Mutations in an antibody Fv against bacterial pyrimidine/purine nucleoside phosphorylase

The target is bacterial pyrimidine/purine nucleoside phosphorylase: MIAVNQYFEGKVKSMSFENSQGQVTSGVMDVGEYTFSTTKNELMQVICGELSVKLAGQDSYSSYPSGTEFTVAANAEFEVSVKQQTAYLCFYR

The starting Fv, numbered sequentially along each chain, is: VH: EVQLQESGPSLVKPSQTLSLTCSVTGVSVTSDWWNWIRKFPGNKFEYMGYIERSGSTYYNPSLKSRISFTRDTSKNQFYLKLNSVTTEDTATYYCAIKNAPIWGAGTTVTVSS VL: DVVMTQSPVSLPVSLGDQASISCRSSQSLELDNGVAYLHWFLQKPGQSPKLLIYKVSNRASGVPDRFSGSGSGTDFTFKISRVEAEDLGVYFCFQYLHGPRTFGGGTKLEIK

Co-folded model of the target and the binder:
Amino acid sequence: MIAVNQYFEGKVKSMSFENSQGQVTSGVMDVGEYTFSTTKNELMQVICGELSVKLAGQDSYSSYPSGTEFTVAANAEFEVSVKQQTAYLCFYR
Amino acid sequence: EVQLQESGPSLVKPSQTLSLTCSVTGVSVTSDWWNWIRKFPGNKFEYMGYIERSGSTYYNPSLKSRISFTRDTSKNQFYLKLNSVTTEDTATYYCAIKNAPIWGAGTTVTVSS
Amino acid sequence: DVVMTQSPVSLPVSLGDQASISCRSSQSLELDNGVAYLHWFLQKPGQSPKLLIYKVSNRASGVPDRFSGSGSGTDFTFKISRVEAEDLGVYFCFQYLHGPRTFGGGTKLEIK
Repeated sequence: MIAVNQYFEGKVKSMSFENSQGQVTSGVMDVGEYTFSTTKNELMQVICGELSVKLAGQDSYSSYPSGTEFTVAANAEFEVSVKQQTAYLCFYR
Repeated sequence: EVQLQESGPSLVKPSQTLSLTCSVTGVSVTSDWWNWIRKFPGNKFEYMGYIERSGSTYYNPSLKSRISFTRDTSKNQFYLKLNSVTTEDTATYYCAIKNAPIWGAGTTVTVSS
Repeated sequence: DVVMTQSPVSLPVSLGDQASISCRSSQSLELDNGVAYLHWFLQKPGQSPKLLIYKVSNRASGVPDRFSGSGSGTDFTFKISRVEAEDLGVYFCFQYLHGPRTFGGGTKLEIK
């Protein structure tokens, strides 16, 4: 059975698993504002929807619509603003 | 420099509505998200909820039927309303920004007849 | 709700002593990526809480290096390497991964 995790007042729901691509999280973010931190380098892929993301050291948000991706360095903090429910994948490197 | 200050009545009677104001300086109330937190006698904190940049709100389920948050961009303030108070709502009420790096000074509210 | 259990409730020390405070959560505070969403606050008498440590081990701006945090999963520790008079007050852990967000019951650091 695959467990569903939920975070941030139920606004984020995810499933974490491992396959030939390593450790993966598949999830959906609801409309809202989030601050995340990393321990490893993360590759974020936006599958459906759009994430507005402010990475460490940046002064403003950049838009990542469906079909785009971005990376976050290890041991970094980043902010995400979500204006529509958005599905994503996260790969840990 | 971000600063927050709570204001409102220090005494409210049971069954009335408690209304508190958080005044914000140093940043626009619409550029961030904002919290209400209260501390009961005996060092017990309760997280009450937040209002996001969009105006969307989250309320602690224990309070959801009685609580509402609003804000006023022209005054740079955000507000707490808590309906139907009882003596168990006696607490010091704080406002805070984001994941609570900066808090207001707190305002003590006693609910008593 | 996620229950946050602090121990001890009261921690009498002499100035210059090391202090150690435990916080245990009823559920893991780790996001999928292993990052735990736990803060430590100090509240001195008559003052608002001040953030000391964010996300387990990161000192907030202006916080002396004698303050540290560690832990993972459900078990977290806050330490002061050498207690000074300005460190006295009540320390709280706080989790913000799970809704509703919850605080520990506090640990009073006091002179014995």

All structures and binding effects described here are computed estimates that await experimental confirmation.

Round 1. With phenylalanine in place of VH Glu52, predicted binding suffers greatly relative to the starting design, the first parent. The glutamate forms a salt bridge with target Lys11 and a hydrogen bond to the backbone of target Glu33. A phenyl ring can supply neither, which may explain why the variant cannot be placed reliably on the target.

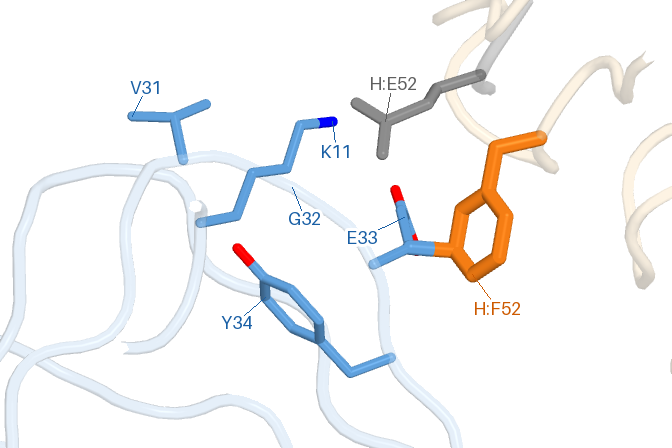
Phenylalanine in place of VH Glu52 near target Lys11 and Glu33, with the old side chain gray, the new one orange and target residues blue. Each close-up shows one of several predicted models, with close polar atoms joined by dashes; only those that persist from model to model count as bonds in the text.

Round 2. If we introduce serine in place of VH Asn99, we see about the same predicted binding, and the parent is kept. The asparagine only grazes target Thr35 and the serine makes no lasting contact, so little appears to be lost.

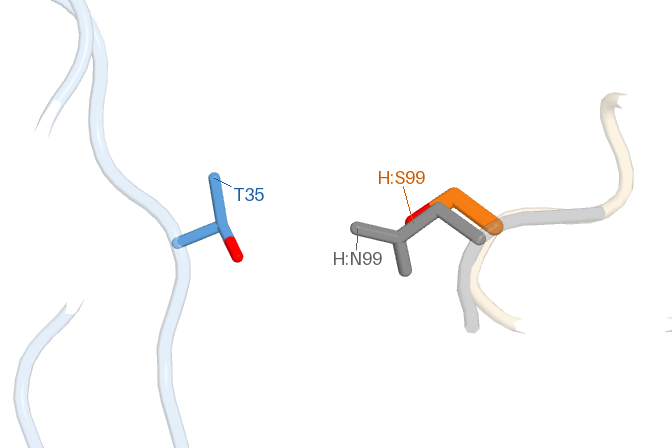
Serine in place of VH Asn99, with target Thr35.

Round 3. For aspartate in place of VL Leu97, computed binding is far lower. The leucine lies against target Tyr7 and Phe8, and its backbone hydrogen-bonds to that of Phe8. The variant has no dependable binding geometry, probably because a carboxylate is costly to bury against aromatic rings.

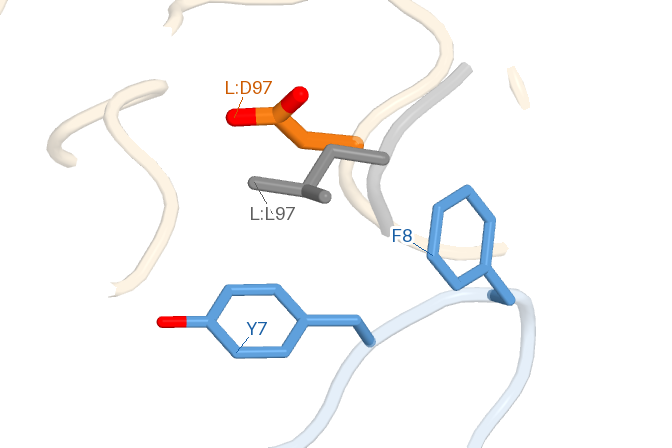
Aspartate in place of VL Leu97, with target Tyr7 and Phe8.

Round 4. Benchmarked against the parent, the variant with leucine in place of VL Lys55 ranks higher for predicted binding and becomes the parent. The lysine rests on and hydrogen-bonds to target Ser37 and pairs with target Glu77, whereas the leucine only brushes both. Elsewhere, VH Lys98 gains a salt bridge with target Glu79. That bridge may contribute, since the local contacts do not explain the gain.

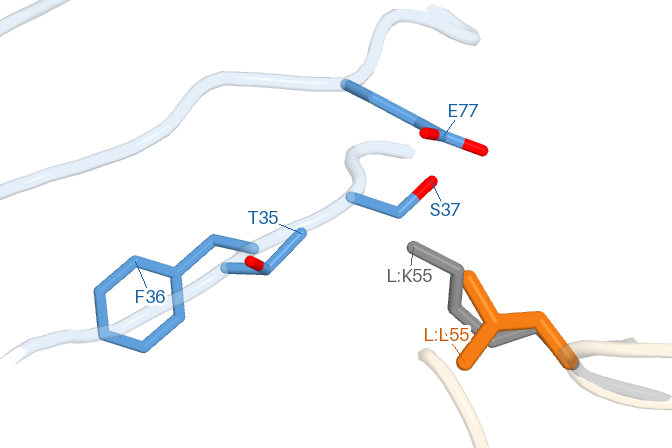
Leucine in place of VL Lys55, with target Thr35, Phe36, Ser37 and Glu77.

Round 5. With aspartate in place of VH Glu52 and asparagine in place of VH Tyr58, modelled binding suffers greatly. The shorter acid loses the salt bridge to target Lys11 and sits against the like charge of target Glu33. The asparagine skims target Glu9 and Lys11, where the tyrosine rested on Glu9, and VH Tyr50 also loses its hold on Glu9. Either mutation could be responsible.

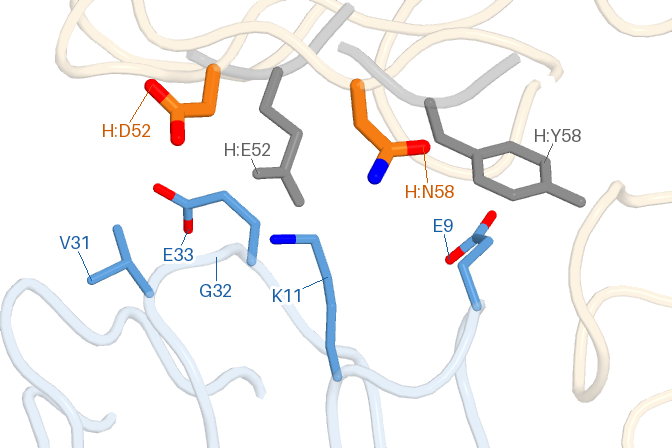
Aspartate in place of VH Glu52 and asparagine in place of VH Tyr58, with target Glu9, Lys11 and Glu33.

Round 6. If we introduce histidine in place of VH Arg53 and leucine in place of VL Val35, we see much looser predicted binding. The histidine still touches target Glu33 but lacks the arginine's salt bridge. The leucine stays on target Ser37, adding a backbone hydrogen bond, but leaves target Thr38. The links from VH Tyr50 to target Lys11 and from VH Lys98 to target Glu79 also disappear. Lost charge pairing is a plausible cause, although neither mutation is tested alone.

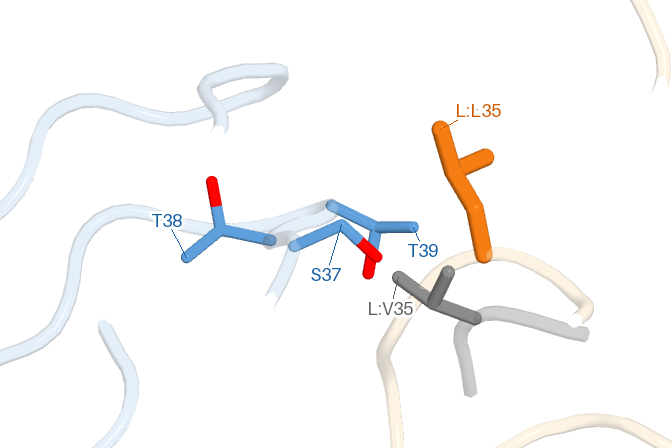
Leucine in place of VL Val35, with target Ser37, Thr38 and Thr39.

Round 7. For arginine in place of VH Glu52, expected binding is far lower. The parent's glutamate pairs with target Lys11, while the variant finds no convincing position on the target. Arginine would bring a positive charge toward that lysine. Together with rounds 1 and 5, this suggests a need for an acid long enough to reach it.

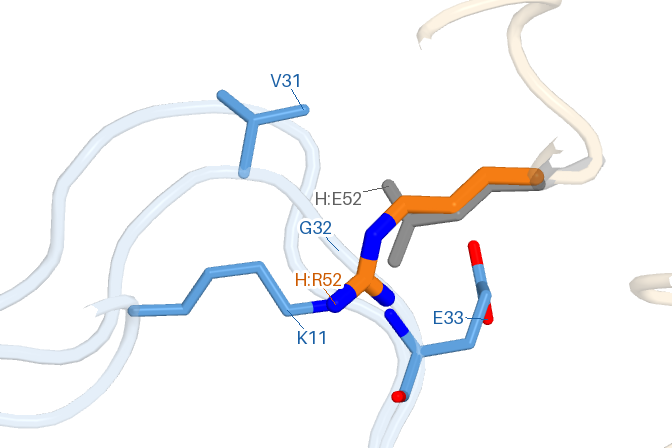
Arginine in place of VH Glu52, overlaid on the parent's pose, with target Lys11 and Glu33.

Round 8. Benchmarked against the parent, the variant with aspartate in place of VH Asn99 and glutamine in place of VL Arg101 ranks lower for predicted binding. The aspartate gives up a faint contact with target Thr35, and the glutamine reduces a salt bridge with target Glu9 to a hydrogen bond. The lost ion pair seems the likelier cause, but the added acid may also matter.

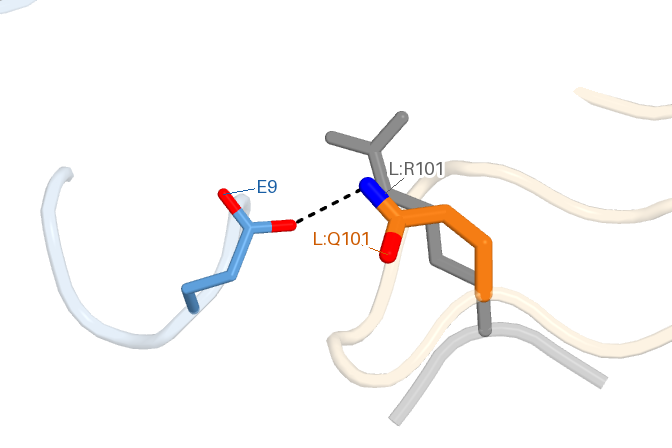
Glutamine in place of VL Arg101, with target Glu9.

Round 9. With tyrosine in place of VL Leu97, predicted binding suffers greatly. The leucine fits against target Tyr7 and Phe8, but no reliable complex emerges with tyrosine. The ring may be too bulky to fit while the two backbones remain hydrogen-bonded.

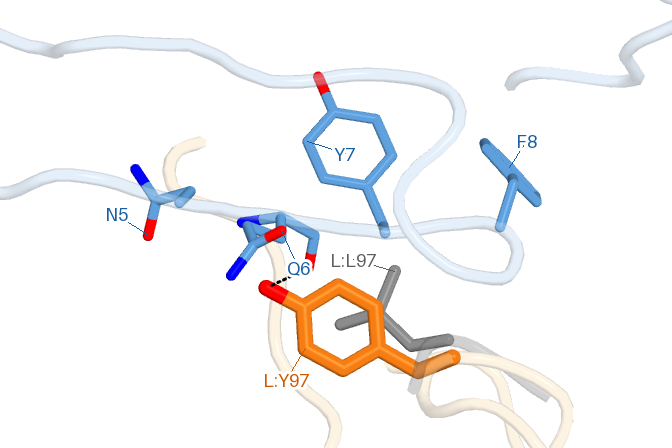
Tyrosine in place of VL Leu97, with target Asn5, Gln6, Tyr7 and Phe8.

Round 10. If we introduce valine in place of VL Tyr54 and alanine in place of VL Gly99, we see looser computed binding. The tyrosine, a framework residue, hydrogen-bonds to target Glu77, whereas the valine keeps no stable contact. The alanine presses on target Glu9, which the glycine scarcely reaches. The lost hydrogen bond may outweigh this packing, or the loop may prefer glycine's flexibility.

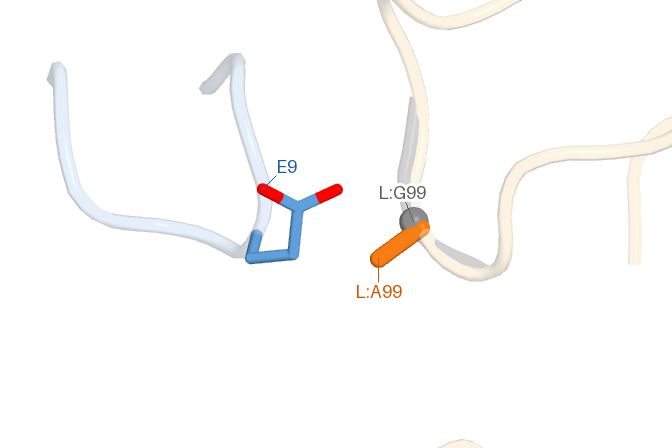
Alanine in place of VL Gly99, with target Glu9.

Round 11. For histidine in place of VH Asn99 and valine in place of VL Leu31, predicted binding is lower. The histidine turns a glancing contact with target Thr35 into a hydrogen bond, and VH Arg53 gains a salt bridge with target Glu79. However, the leucine covers target Tyr7, Phe8 and Phe36, while the shorter valine reaches only Tyr7. The reduced hydrophobic contact may cost more than the polar additions return.

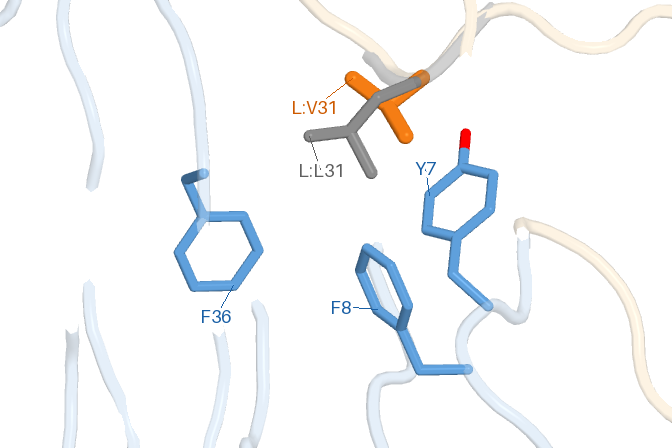
Valine in place of VL Leu31, with target Tyr7, Phe8 and Phe36.

Round 12. Benchmarked against the parent, the variant with aspartate in place of VH Tyr58 and lysine in place of VL Arg101 ranks far lower for modelled binding. The aspartate pairs with target Lys11 but puts a negative charge beside target Glu9, where the tyrosine ring lay. The lysine, though positive, fails to keep the arginine's salt bridge to that glutamate, and VH Tyr50 detaches from it too. Disruption around target Glu9 probably accounts for the drop, with each mutation's share unresolved.

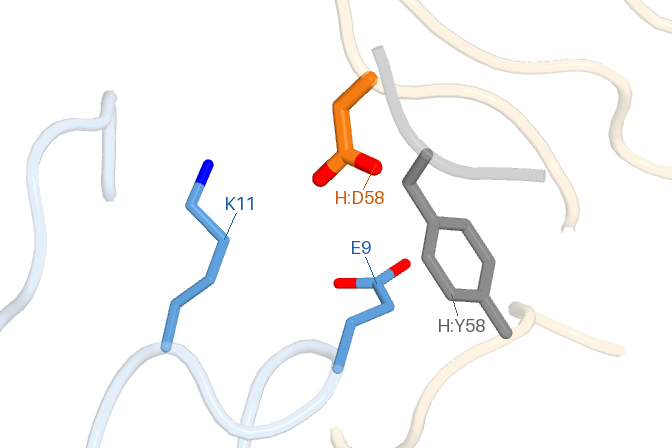
Aspartate in place of VH Tyr58, with target Glu9 and Lys11.

Round 13. With isoleucine in place of VL Leu97, predicted binding is essentially unaffected, and the parent keeps its leucine. Both residues lie against target Tyr7 and Phe8 and make the backbone hydrogen bond to Phe8. Considered alongside aspartate and tyrosine, this points to a site suited to a medium-sized aliphatic side chain.

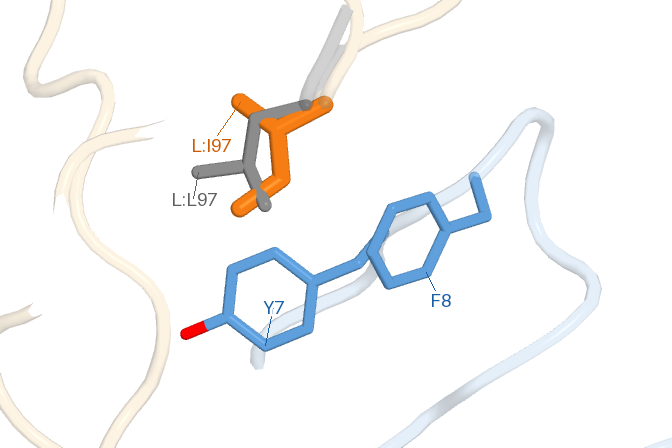
Isoleucine in place of VL Leu97, with target Tyr7 and Phe8.

Round 14. If we introduce phenylalanine in place of VL Leu31, we see much tighter predicted binding, and the variant becomes the parent. The phenylalanine meets the same target residues as the leucine, namely Tyr7, Phe8 and Phe36. Its larger, flat ring probably fills this aromatic patch more completely, consistent with the decline that accompanies valine in round 11.

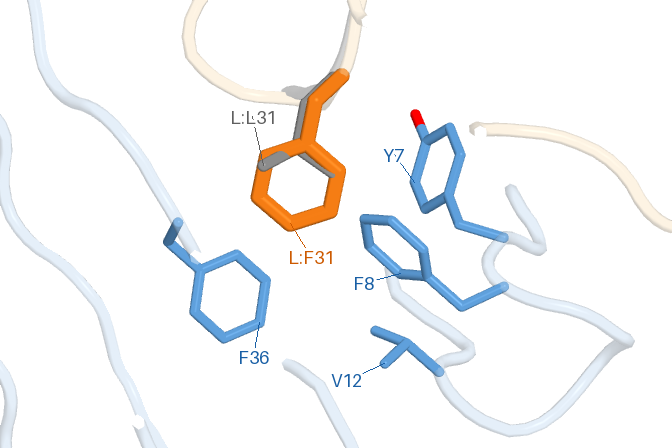
Phenylalanine in place of VL Leu31, with target Tyr7, Phe8, Val12 and Phe36.

Round 15. For tyrosine in place of VH Asn99 and leucine in place of VL Val35, computed binding is lower. The tyrosine settles on target Thr35, which the asparagine only grazes, and hydrogen-bonds to target Glu77. The leucine keeps target Ser37 but exchanges Thr38 for Thr39. VH Glu52 also comes near the like charge of target Glu33, although its neighbours gain backbone hydrogen bonds there. Leucine loses target Thr38 in round 6 as well, which casts suspicion on it without isolating its effect.

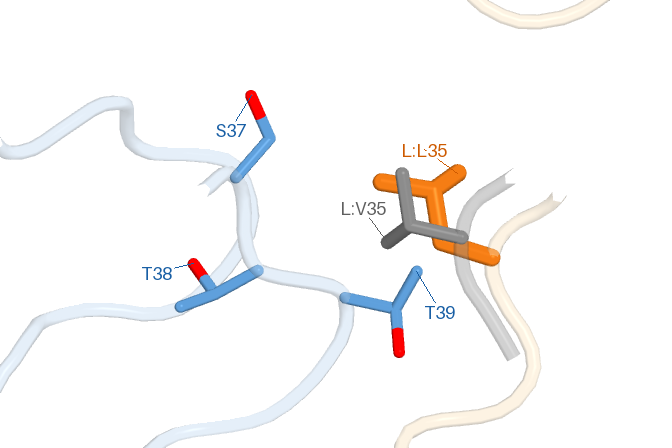
Leucine in place of VL Val35, with target Ser37, Thr38 and Thr39.

Round 16. Benchmarked against the parent, the variant with phenylalanine in place of VL Tyr37 and leucine in place of VL Tyr96 ranks higher for predicted binding, and both mutations are kept. Without its hydroxyl, VL residue 37 loses a hydrogen bond to the backbone of target Ser37 but contacts target Phe36 as well as Phe8. VL residue 96 only brushes target Phe8 in either form. Elsewhere, VL Tyr54 engages target Glu77, while VH Glu52 leaves target Gly32 and Glu33 and VH Lys98 loses target Glu79. Broader aromatic packing could explain the gain, but neither mutation can be credited alone.

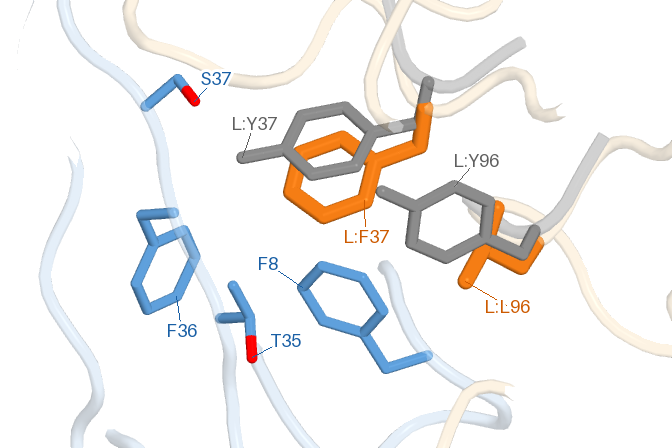
Phenylalanine in place of VL Tyr37 and leucine in place of VL Tyr96, with target Phe8, Phe36 and Ser37.

The best design is the round 16 variant, which carries the new VL residues Phe31, Phe37, Leu55 and Leu96 with an unchanged VH. Its interface is modelled with confidence, and it is predicted to bind far better than the starting design.

Its sequence is: VH: EVQLQESGPSLVKPSQTLSLTCSVTGVSVTSDWWNWIRKFPGNKFEYMGYIERSGSTYYNPSLKSRISFTRDTSKNQFYLKLNSVTTEDTATYYCAIKNAPIWGAGTTVTVSS VL: DVVMTQSPVSLPVSLGDQASISCRSSQSLEFDNGVAFLHWFLQKPGQSPKLLIYLVSNRASGVPDRFSGSGSGTDFTFKISRVEAEDLGVYFCFQLLHGPRTFGGGTKLEIK

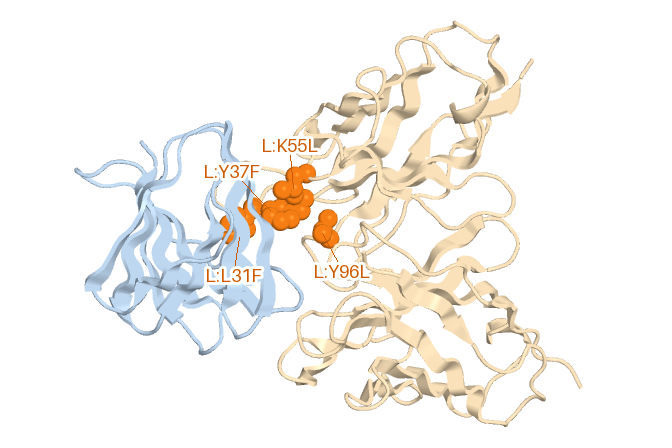
The final complex, with the target pale blue, the Fv pale orange and side chains that differ from the start as orange spheres.

The predictions favor close hydrophobic coverage of target Tyr7, Phe8 and Phe36. This means phenylalanine at VL 31 and leucine or isoleucine at VL 97, avoiding aspartate or tyrosine at the latter. They also prefer leucine to lysine at VL 55, where it ends up against target Phe36 and Ser37, and favor VL Phe37 and Leu96 as a pair. Nearby, VL Asp32 and Asn33 supply hydrogen bonds in both the starting and final designs, although neither is varied.

Beside this patch, the predictions favor matched charges, with VH Glu52 on target Lys11, VH Arg53 on target Glu33, and VL Arg101 on target Glu9, supported by VH Tyr50 and Tyr58. Of these, only VH Glu52 is tested alone. Paired mutations also argue for keeping VL Val35 and Tyr54, while no variant at VH 99 brings a gain. The changes to avoid are those that break these three salt bridges, bring an acid close to target Glu9 or Glu33, or reduce coverage of the aromatic patch.